The target was the HTH cro/C1-type domain-containing protein from Nocardia, possibly a single domain of it.

Target sequence: MPEQWEFGRRVQAAREALGLSKRRAAELADVSETRWRHLENGWETLRGQKFPIKTTPETVYRVATAVRLDPDELLAVAGFDPQMLHDPEKDGIKSVDLSGLTSGEIDEVRSFIRELKASKRKAK

Starting nanobody, numbered sequentially along the chain: QVQLQESGGGLVQAGGSLRLSCAASGSLSSVLLMGWYRQAPGKEREFVAGITGYGGIGYADSVKGRFTISRDNAKNTVYLQMNSLKPEDTAVYYCAVDLRDKDYDYDDDRDAFRYWGQGTQVTVSS

Computed backbone of the complex, before any changes:
Amino acid sequence: MPEQWEFGRRVQAAREALGLSKRRAAELADVSETRWRHLENGWETLRGQKFPIKTTPETVYRVATAVRLDPDELLAVAGFDPQMLHDPEKDGIKSVDLSGLTSGEIDEVRSFIRELKASKRKAK
Amino acid sequence: QVQLQESGGGLVQAGGSLRLSCAASGSLSSVLLMGWYRQAPGKEREFVAGITGYGGIGYADSVKGRFTISRDNAKNTVYLQMNSLKPEDTAVYYCAVDLRDKDYDYDDDRDAFRYWGQGTQVTVSS
């Protein structure tokens, strides 16, 4: 059995302290329950082979927020430079450049993303 | 569906290197796993290396440190760089991809569709 990684141990402890199920915590972080379980463990098994999971600074931030942990501390534990969340170019394709948009336009982008996600859930 | 085309196999002396390529065509959304397997004469097909949909990489113990798997998403191509080749690496190498249909809280590969390439022969002479 692979050992649970430090990131996962901290996330699990915080989630349990809040009385949150994995399903509810995953909803708050906008990830699937399966993805949440992998993030807590640090590995997944596919076709009988174990693979370390990979994550992103954005996902770490959402997880930290969902269980009320300090995002910078969790980023460091996951092996990321906390500065990465404050430099969009270092986020890679996981972020969208919103420079030049108004607050109203940003809200429209958020609403569109939310509608797309709702549509995907209803389709399957 | 998905079609996989391997290339890069051949004959090489021990200690040599080869680079295998697997070009995937068709619908590649929701990739769960892409990887390489091999089958030596008289043996069962065995896992060599894989990359998960999230980019996690795993290797069989027998190839760790010698083989490197990588992926070029723009070309839908997976590579296997094989260095320090040994006669026991002689096998037909198969590319495989698993596509996931659903996101459930159980063993996700139960619902995955697996596609295989035709294989490419690697022969390592002593």
């Amino acid at each position: 059995m692979p050992e649970q990684w430090e990131f996962g141990r901290r996330v699990q402890a915080a989630r349990e302290a809040l009385g949150l199920s994995k399903r509810r915590a995953a909803e708050l972080a906008d990830v699937s329950e399966t993805r949440w379980r992998h993030l807590e463990n640090g590995w997944e098994t596919l076709r009988g082979q174990k693979f370390p999971i990979k994550t992103t600074p954005e996902t770490v931030y959402r997880v930290a927020t969902a269980v009320r942990l300090d995002p910078d501390e969790l980023l460091a534990v996951a092996g990321f430079d906390p500065q990465m969340l404050h430099d969009p170019e270092k986020d890679g394709i996981k972020s969208v450049d919103l420079s030049g948009l108004t607050s109203g336009e940003i809200d429209e982008v958020r609403s569109f993303i939310r509608e797309l996600k709702a549509s995907k859930r209803k389709a399957k | 569906q998905v079609q996989l085309q391997e290339s890069g196999g051949g004959l090489v002396q021990a200690g040599g290197s080869l680079r295998l390529s697997c070009a995937a065509s068709g619908s590649l959304s929701s990739v769960l796993l892409m990887g390489w397997y091999r089958q030596a004469p008289g043996k069962e097909r065995e896992f060599v290396a894989g990359i998960t949909g999230y980019g996690g990489i795993g290797y069989a113990d027998s190839v760790k440190g010698r083989f490197t798997i990588s992926r070029d998403n723009a070309k839908n191509t997976v590579y296997l760089q094989m260095n320090s080749l040994k006669p026991e690496d002689t096998a037909v190498y198969y590319c495989a991809v698993d596509l996931r249909d659903k996101d459930y809280d159980y063993d996700d590969d139960r619902d995955a569709f697996r596609y295989w390439g035709q294989g490419t022969q690697v022969t390592v002479s002593s």

All structures and binding changes here were computed by a model assessing predicted interfaces, and none was measured.

## Candidate 1

The nanobody's edits were L33->V, G58->M and D109->Y. In CDR1, L33 had packed against target L46, R47 and F51; G58 in CDR2 had grazed F51; and D109 in CDR3 had hydrogen-bonded to the R47 backbone. The result was a predicted loss, so the starting design remained the running best. No reliable pose emerged. Reduced packing, crowding or a missing hydrogen bond could each have contributed.

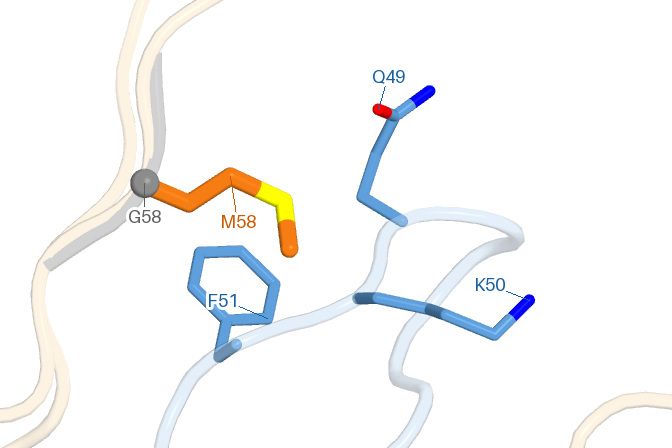
G58->M laid onto the earlier pose near target Q49, K50 and F51, with the old side chain gray, the new one orange and target residues blue. Dashes in these pictures mark polar contacts in a single prediction; the description keeps to bonds found in a majority of the models.

## Candidate 2

G56->Q and D105->Y were tried together. CDR2's G56 had lightly touched target F51, P52 and K54, while CDR3's D105 had no stable contact. A large predicted loss followed, with no dependable pose. Glutamine may have needed more room than glycine left, but the two edits could not be separated.

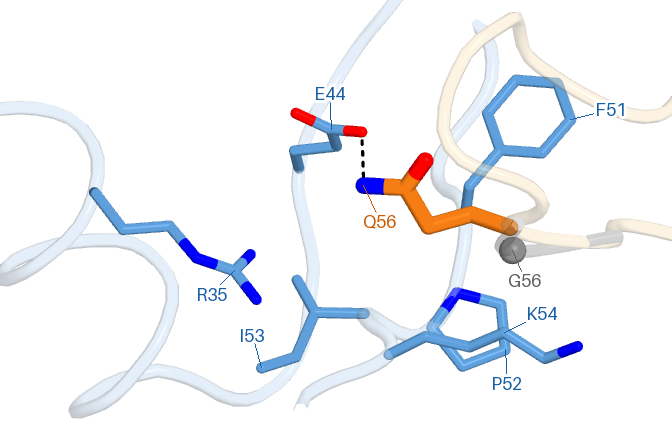
G56->Q with target R35, E44, F51, P52, I53 and K54.

## Candidate 3

G50->L and G55->A replaced two CDR2 glycines, which had brushed target F51 and K54, respectively. The pair brought a large predicted loss, and the binder's placement became uncertain. Either side chain might have crowded the interface or disturbed a backbone shape that glycine allowed.

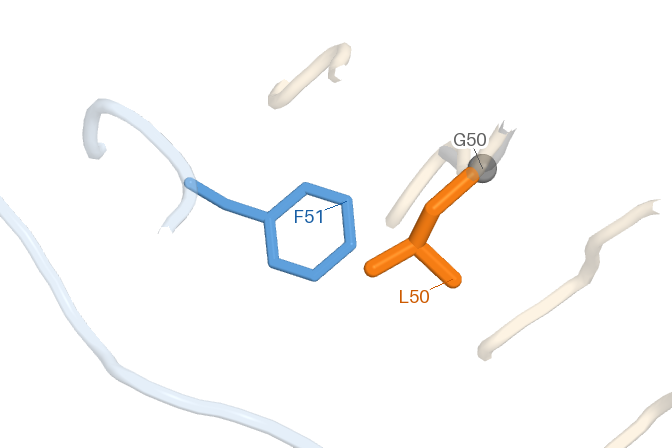
G50->L laid onto the earlier pose beside target F51.

## Candidate 4

D98->W changed a CDR3 aspartate that had packed against target R47 and formed a salt bridge with it. This gave a predicted loss and no trustworthy pose. Tryptophan can stack against arginine, but here it apparently could not stand in for a negative charge.

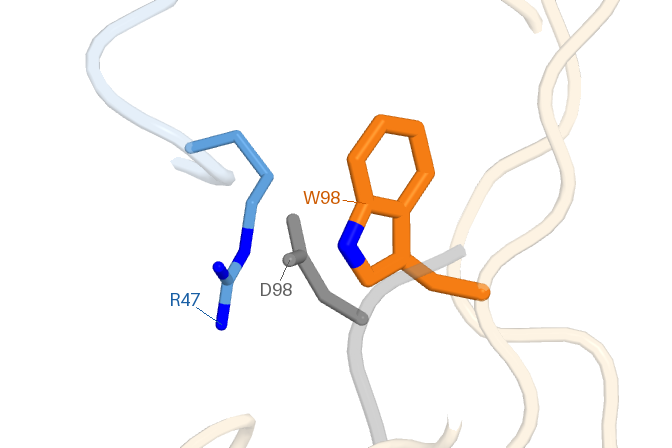
D98->W beside target R47.

## Candidate 5

G56->Y put an aromatic ring where the binder's glycine had skimmed target F51, P52 and K54. The model returned a predicted loss and could not place the binder reliably. Taken with the earlier glutamine, this suggested that position 56 had little tolerance for long or bulky side chains.

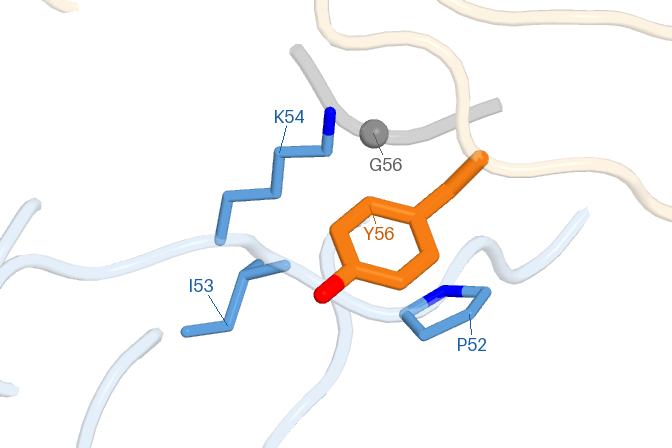
G56->Y with target P52, I53 and K54.

## Candidate 6

This candidate combined L33->Y, G58->N and D98->S. Binder L33 had rested against target L46, R47 and F51, G58 had grazed F51, and D98 had paired with R47. The predicted loss was large, and the pose was unresolved. Serine could not preserve the salt bridge, though extra bulk or polarity beside F51 may also have mattered.

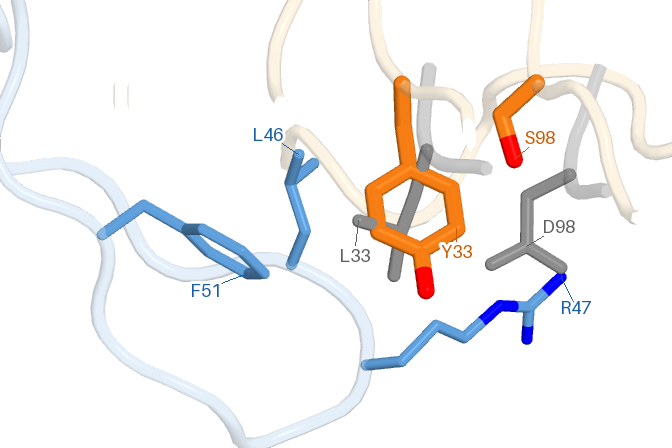
L33->Y and D98->S with target L46, R47 and F51.

## Candidate 7

D98->H substituted histidine for the binder's salt-bridge partner of target R47. It produced a large predicted loss, with no reliable pose. Histidine is polar but usually neutral, so the missing negative charge was again a likely cause.

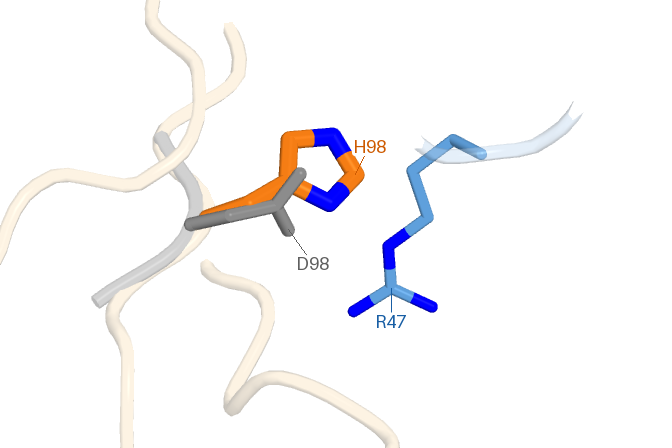
D98->H laid onto the earlier pose beside target R47.

## Candidate 8

Y104->T shortened a CDR3 residue that had no lasting contact with the target. Predicted binding was essentially unchanged, and the edit was not kept. Threonine made no stable contact either, suggesting that the ring had contributed little.

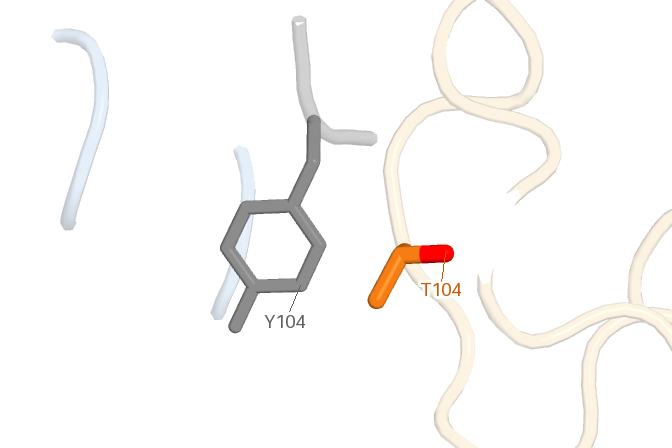
Y104->T, with the old binder laid onto the new pose and no target residue close enough to draw.

## Candidate 9

K102->R and D103->P altered neighboring CDR3 residues, neither in steady contact with the target. The prediction stayed about level, so the starting design remained the running best. Both new residues also stayed free of stable contacts, and this stretch seemed to tolerate even a proline.

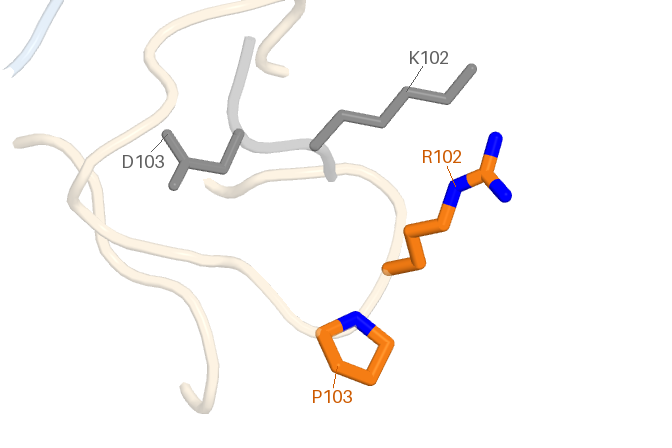
K102->R and D103->P, with the old binder laid onto the new pose and no target residue within drawing range.

## Candidate 10

G55->W replaced the CDR2 glycine that had just reached target K54. The outcome was a predicted loss, without a dependable pose. Since alanine here had also been part of a loss, the loop may have relied on glycine's backbone freedom as well as its small size.

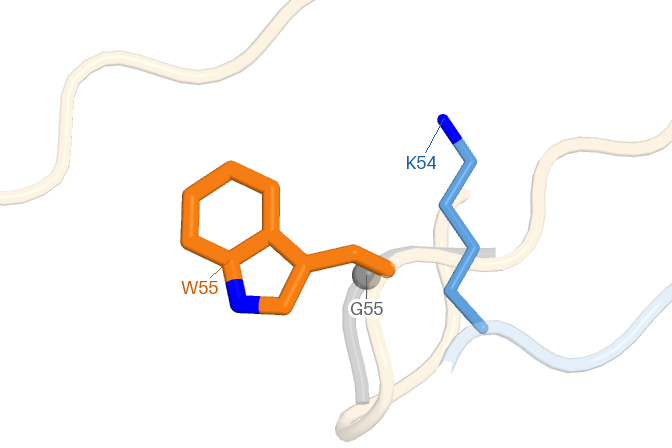
G55->W beside target K54.

## Candidate 11

D98->N exchanged the binder's aspartate, paired with target R47, for an amide of almost the same shape. A large predicted loss resulted, and no pose could be trusted. Tryptophan, histidine and asparagine had each given a loss alone, and asparagine made the clearest case that the charge itself mattered.

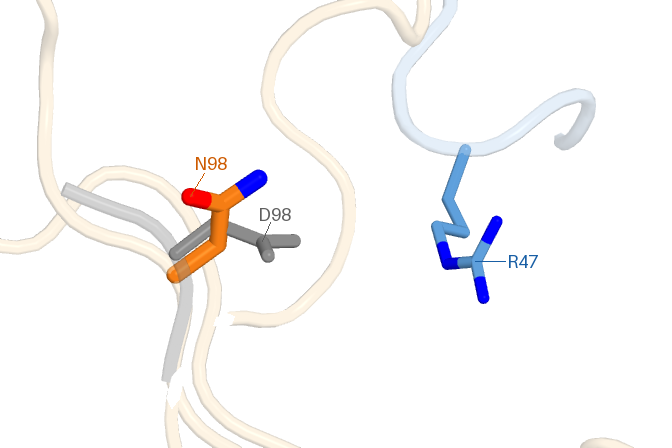
D98->N beside target R47.

## Candidate 12

G58->A was paired with K102->P. The binder's G58 had only grazed target F51, and K102 had no stable contact. Together they gave a predicted gain and became the running best.

A58 now packed against F51, while P102 made no steady contact. Elsewhere, binder D107 gained a hydrogen bond to target S32, and D109 packed against L46. A methyl group may have filled a small gap that suited methionine and asparagine less well, and proline may have stiffened CDR3. Neither edit was tested alone.

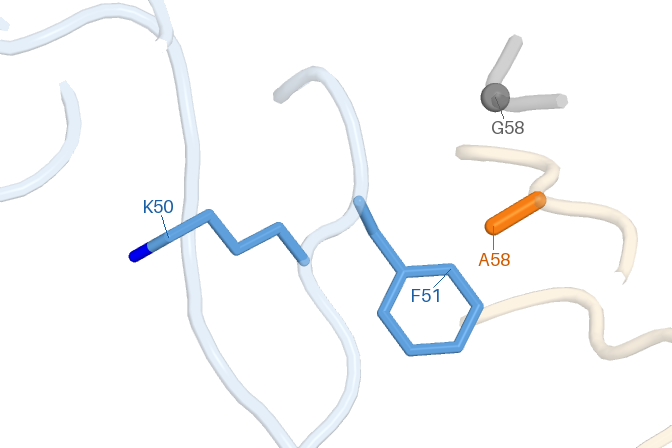
G58->A with target K50 and F51.

## Candidate 13

S29->D in CDR1 and D101->N and Y106->D in CDR3 were added to the running best. None of the old residues had a lasting target contact. The set yielded a predicted gain, and all three edits were carried forward.

The new residues made no stable contacts either. However, the unedited binder D105 now hydrogen-bonded to target S32 and to both the side chain and backbone of T34. Aspartate suits such hydroxyl and backbone donors, and the edits may have shifted CDR3 to bring it within reach.

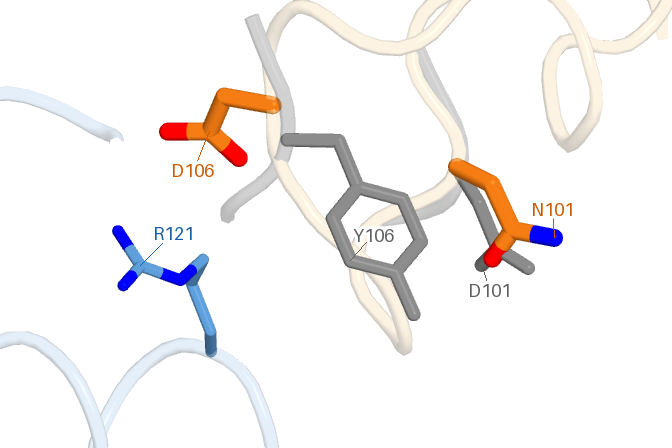
Y106->D and D101->N, with the old binder laid onto the new pose and target R121 drawn.

## Candidate 14

The edits were I57->M, P102->F and D106->F. In CDR2, I57 had brushed target F51 and P52; the two CDR3 residues had no steady contacts. Against the running best, this was a large predicted loss.

The binder adopted a different pose, with M57 grazing target L46 and F51 and neither phenylalanine making a stable contact. Replacing proline and aspartate with hydrophobic rings may have reshaped CDR3, but no single edit could be blamed.

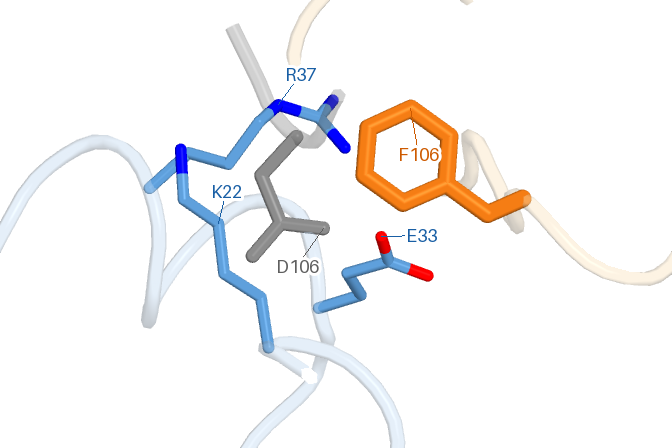
D106->F, with the old binder laid onto the new pose and target K22, E33 and R37 drawn.

## Candidate 15

D103->R, D109->E and R110->K all fell in CDR3. D109 had packed against target L46 and made backbone-mediated hydrogen bonds with R47, while the other two had no lasting contacts. A predicted loss left the running best unchanged.

E109 packed against L46 and R47 and still bonded to the R47 backbone, but its own backbone's hydrogen bond was gone. R103 and K110 made no stable contacts. Binder D105 lost its bonds to target S32 and the T34 backbone, and D107 no longer packed against R35. The longer glutamate or the charge reversal at 103 may have displaced the loop.

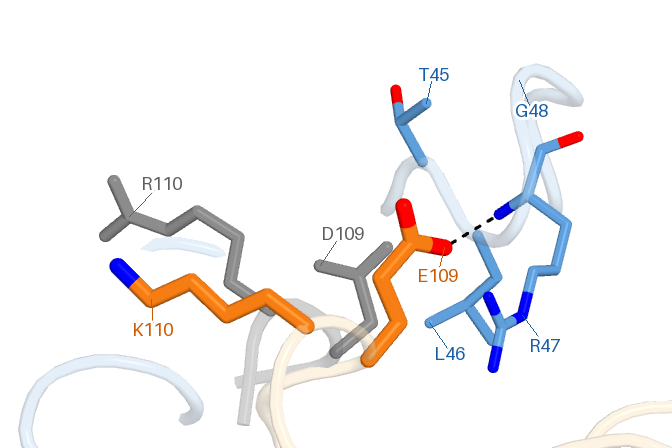
D109->E and R110->K with target T45, L46, R47 and G48.

## Candidate 16

D111->Y replaced a CDR3 aspartate that had no steady contact with the target. It registered a predicted gain and became the running best. Tyrosine made no stable contact either, so the contacts did not explain the change.

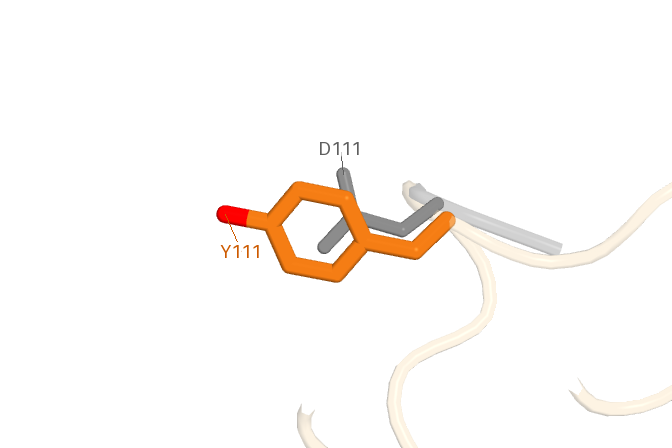
D111->Y, with no target residue close enough to draw.

## The final design

Candidate 16 was the overall best, carrying S29->D, G58->A, D101->N, K102->P, Y106->D and D111->Y. It showed a large predicted gain over the start, with a confidently modelled interface.

Final sequence: QVQLQESGGGLVQAGGSLRLSCAASGSLDSVLLMGWYRQAPGKEREFVAGITGYGGIAYADSVKGRFTISRDNAKNTVYLQMNSLKPEDTAVYYCAVDLRNPDYDDDDDRYAFRYWGQGTQVTVSS

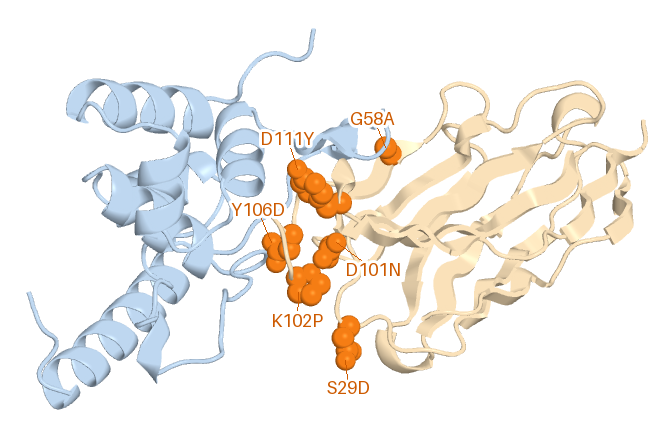
The whole final complex, with the target pale blue, the binder pale orange and side chains that differ from the start as orange spheres.

The predictions favored hydrophobic cover for the target's strand residues L46 and F51. Binder L32, L33 and T52 lay against L46, while L33, framework F47, T52 and the small A58 met F51. Nearby, binder Y54 packed against R35 on a target helix.

Target R47, in a loop, called for a negative charge at binder position 98, the best-supported requirement. Binder D109 and the A112 backbone added hydrogen bonds there, and R114 packed against it despite the like charge. At target S32 and T34, the predictions favored short hydrogen-bond acceptors, supplied by binder D105 and D107.

The modelled results argued against neutralizing binder D98 or putting bulk at G55 and G56. On weaker evidence from combined edits, they also favored keeping L33, G50 and D109, and nothing larger than alanine at 58. Five of the six retained edits made no steady target contact, so the predictions left the most room for change at CDR positions beside the contacting residues.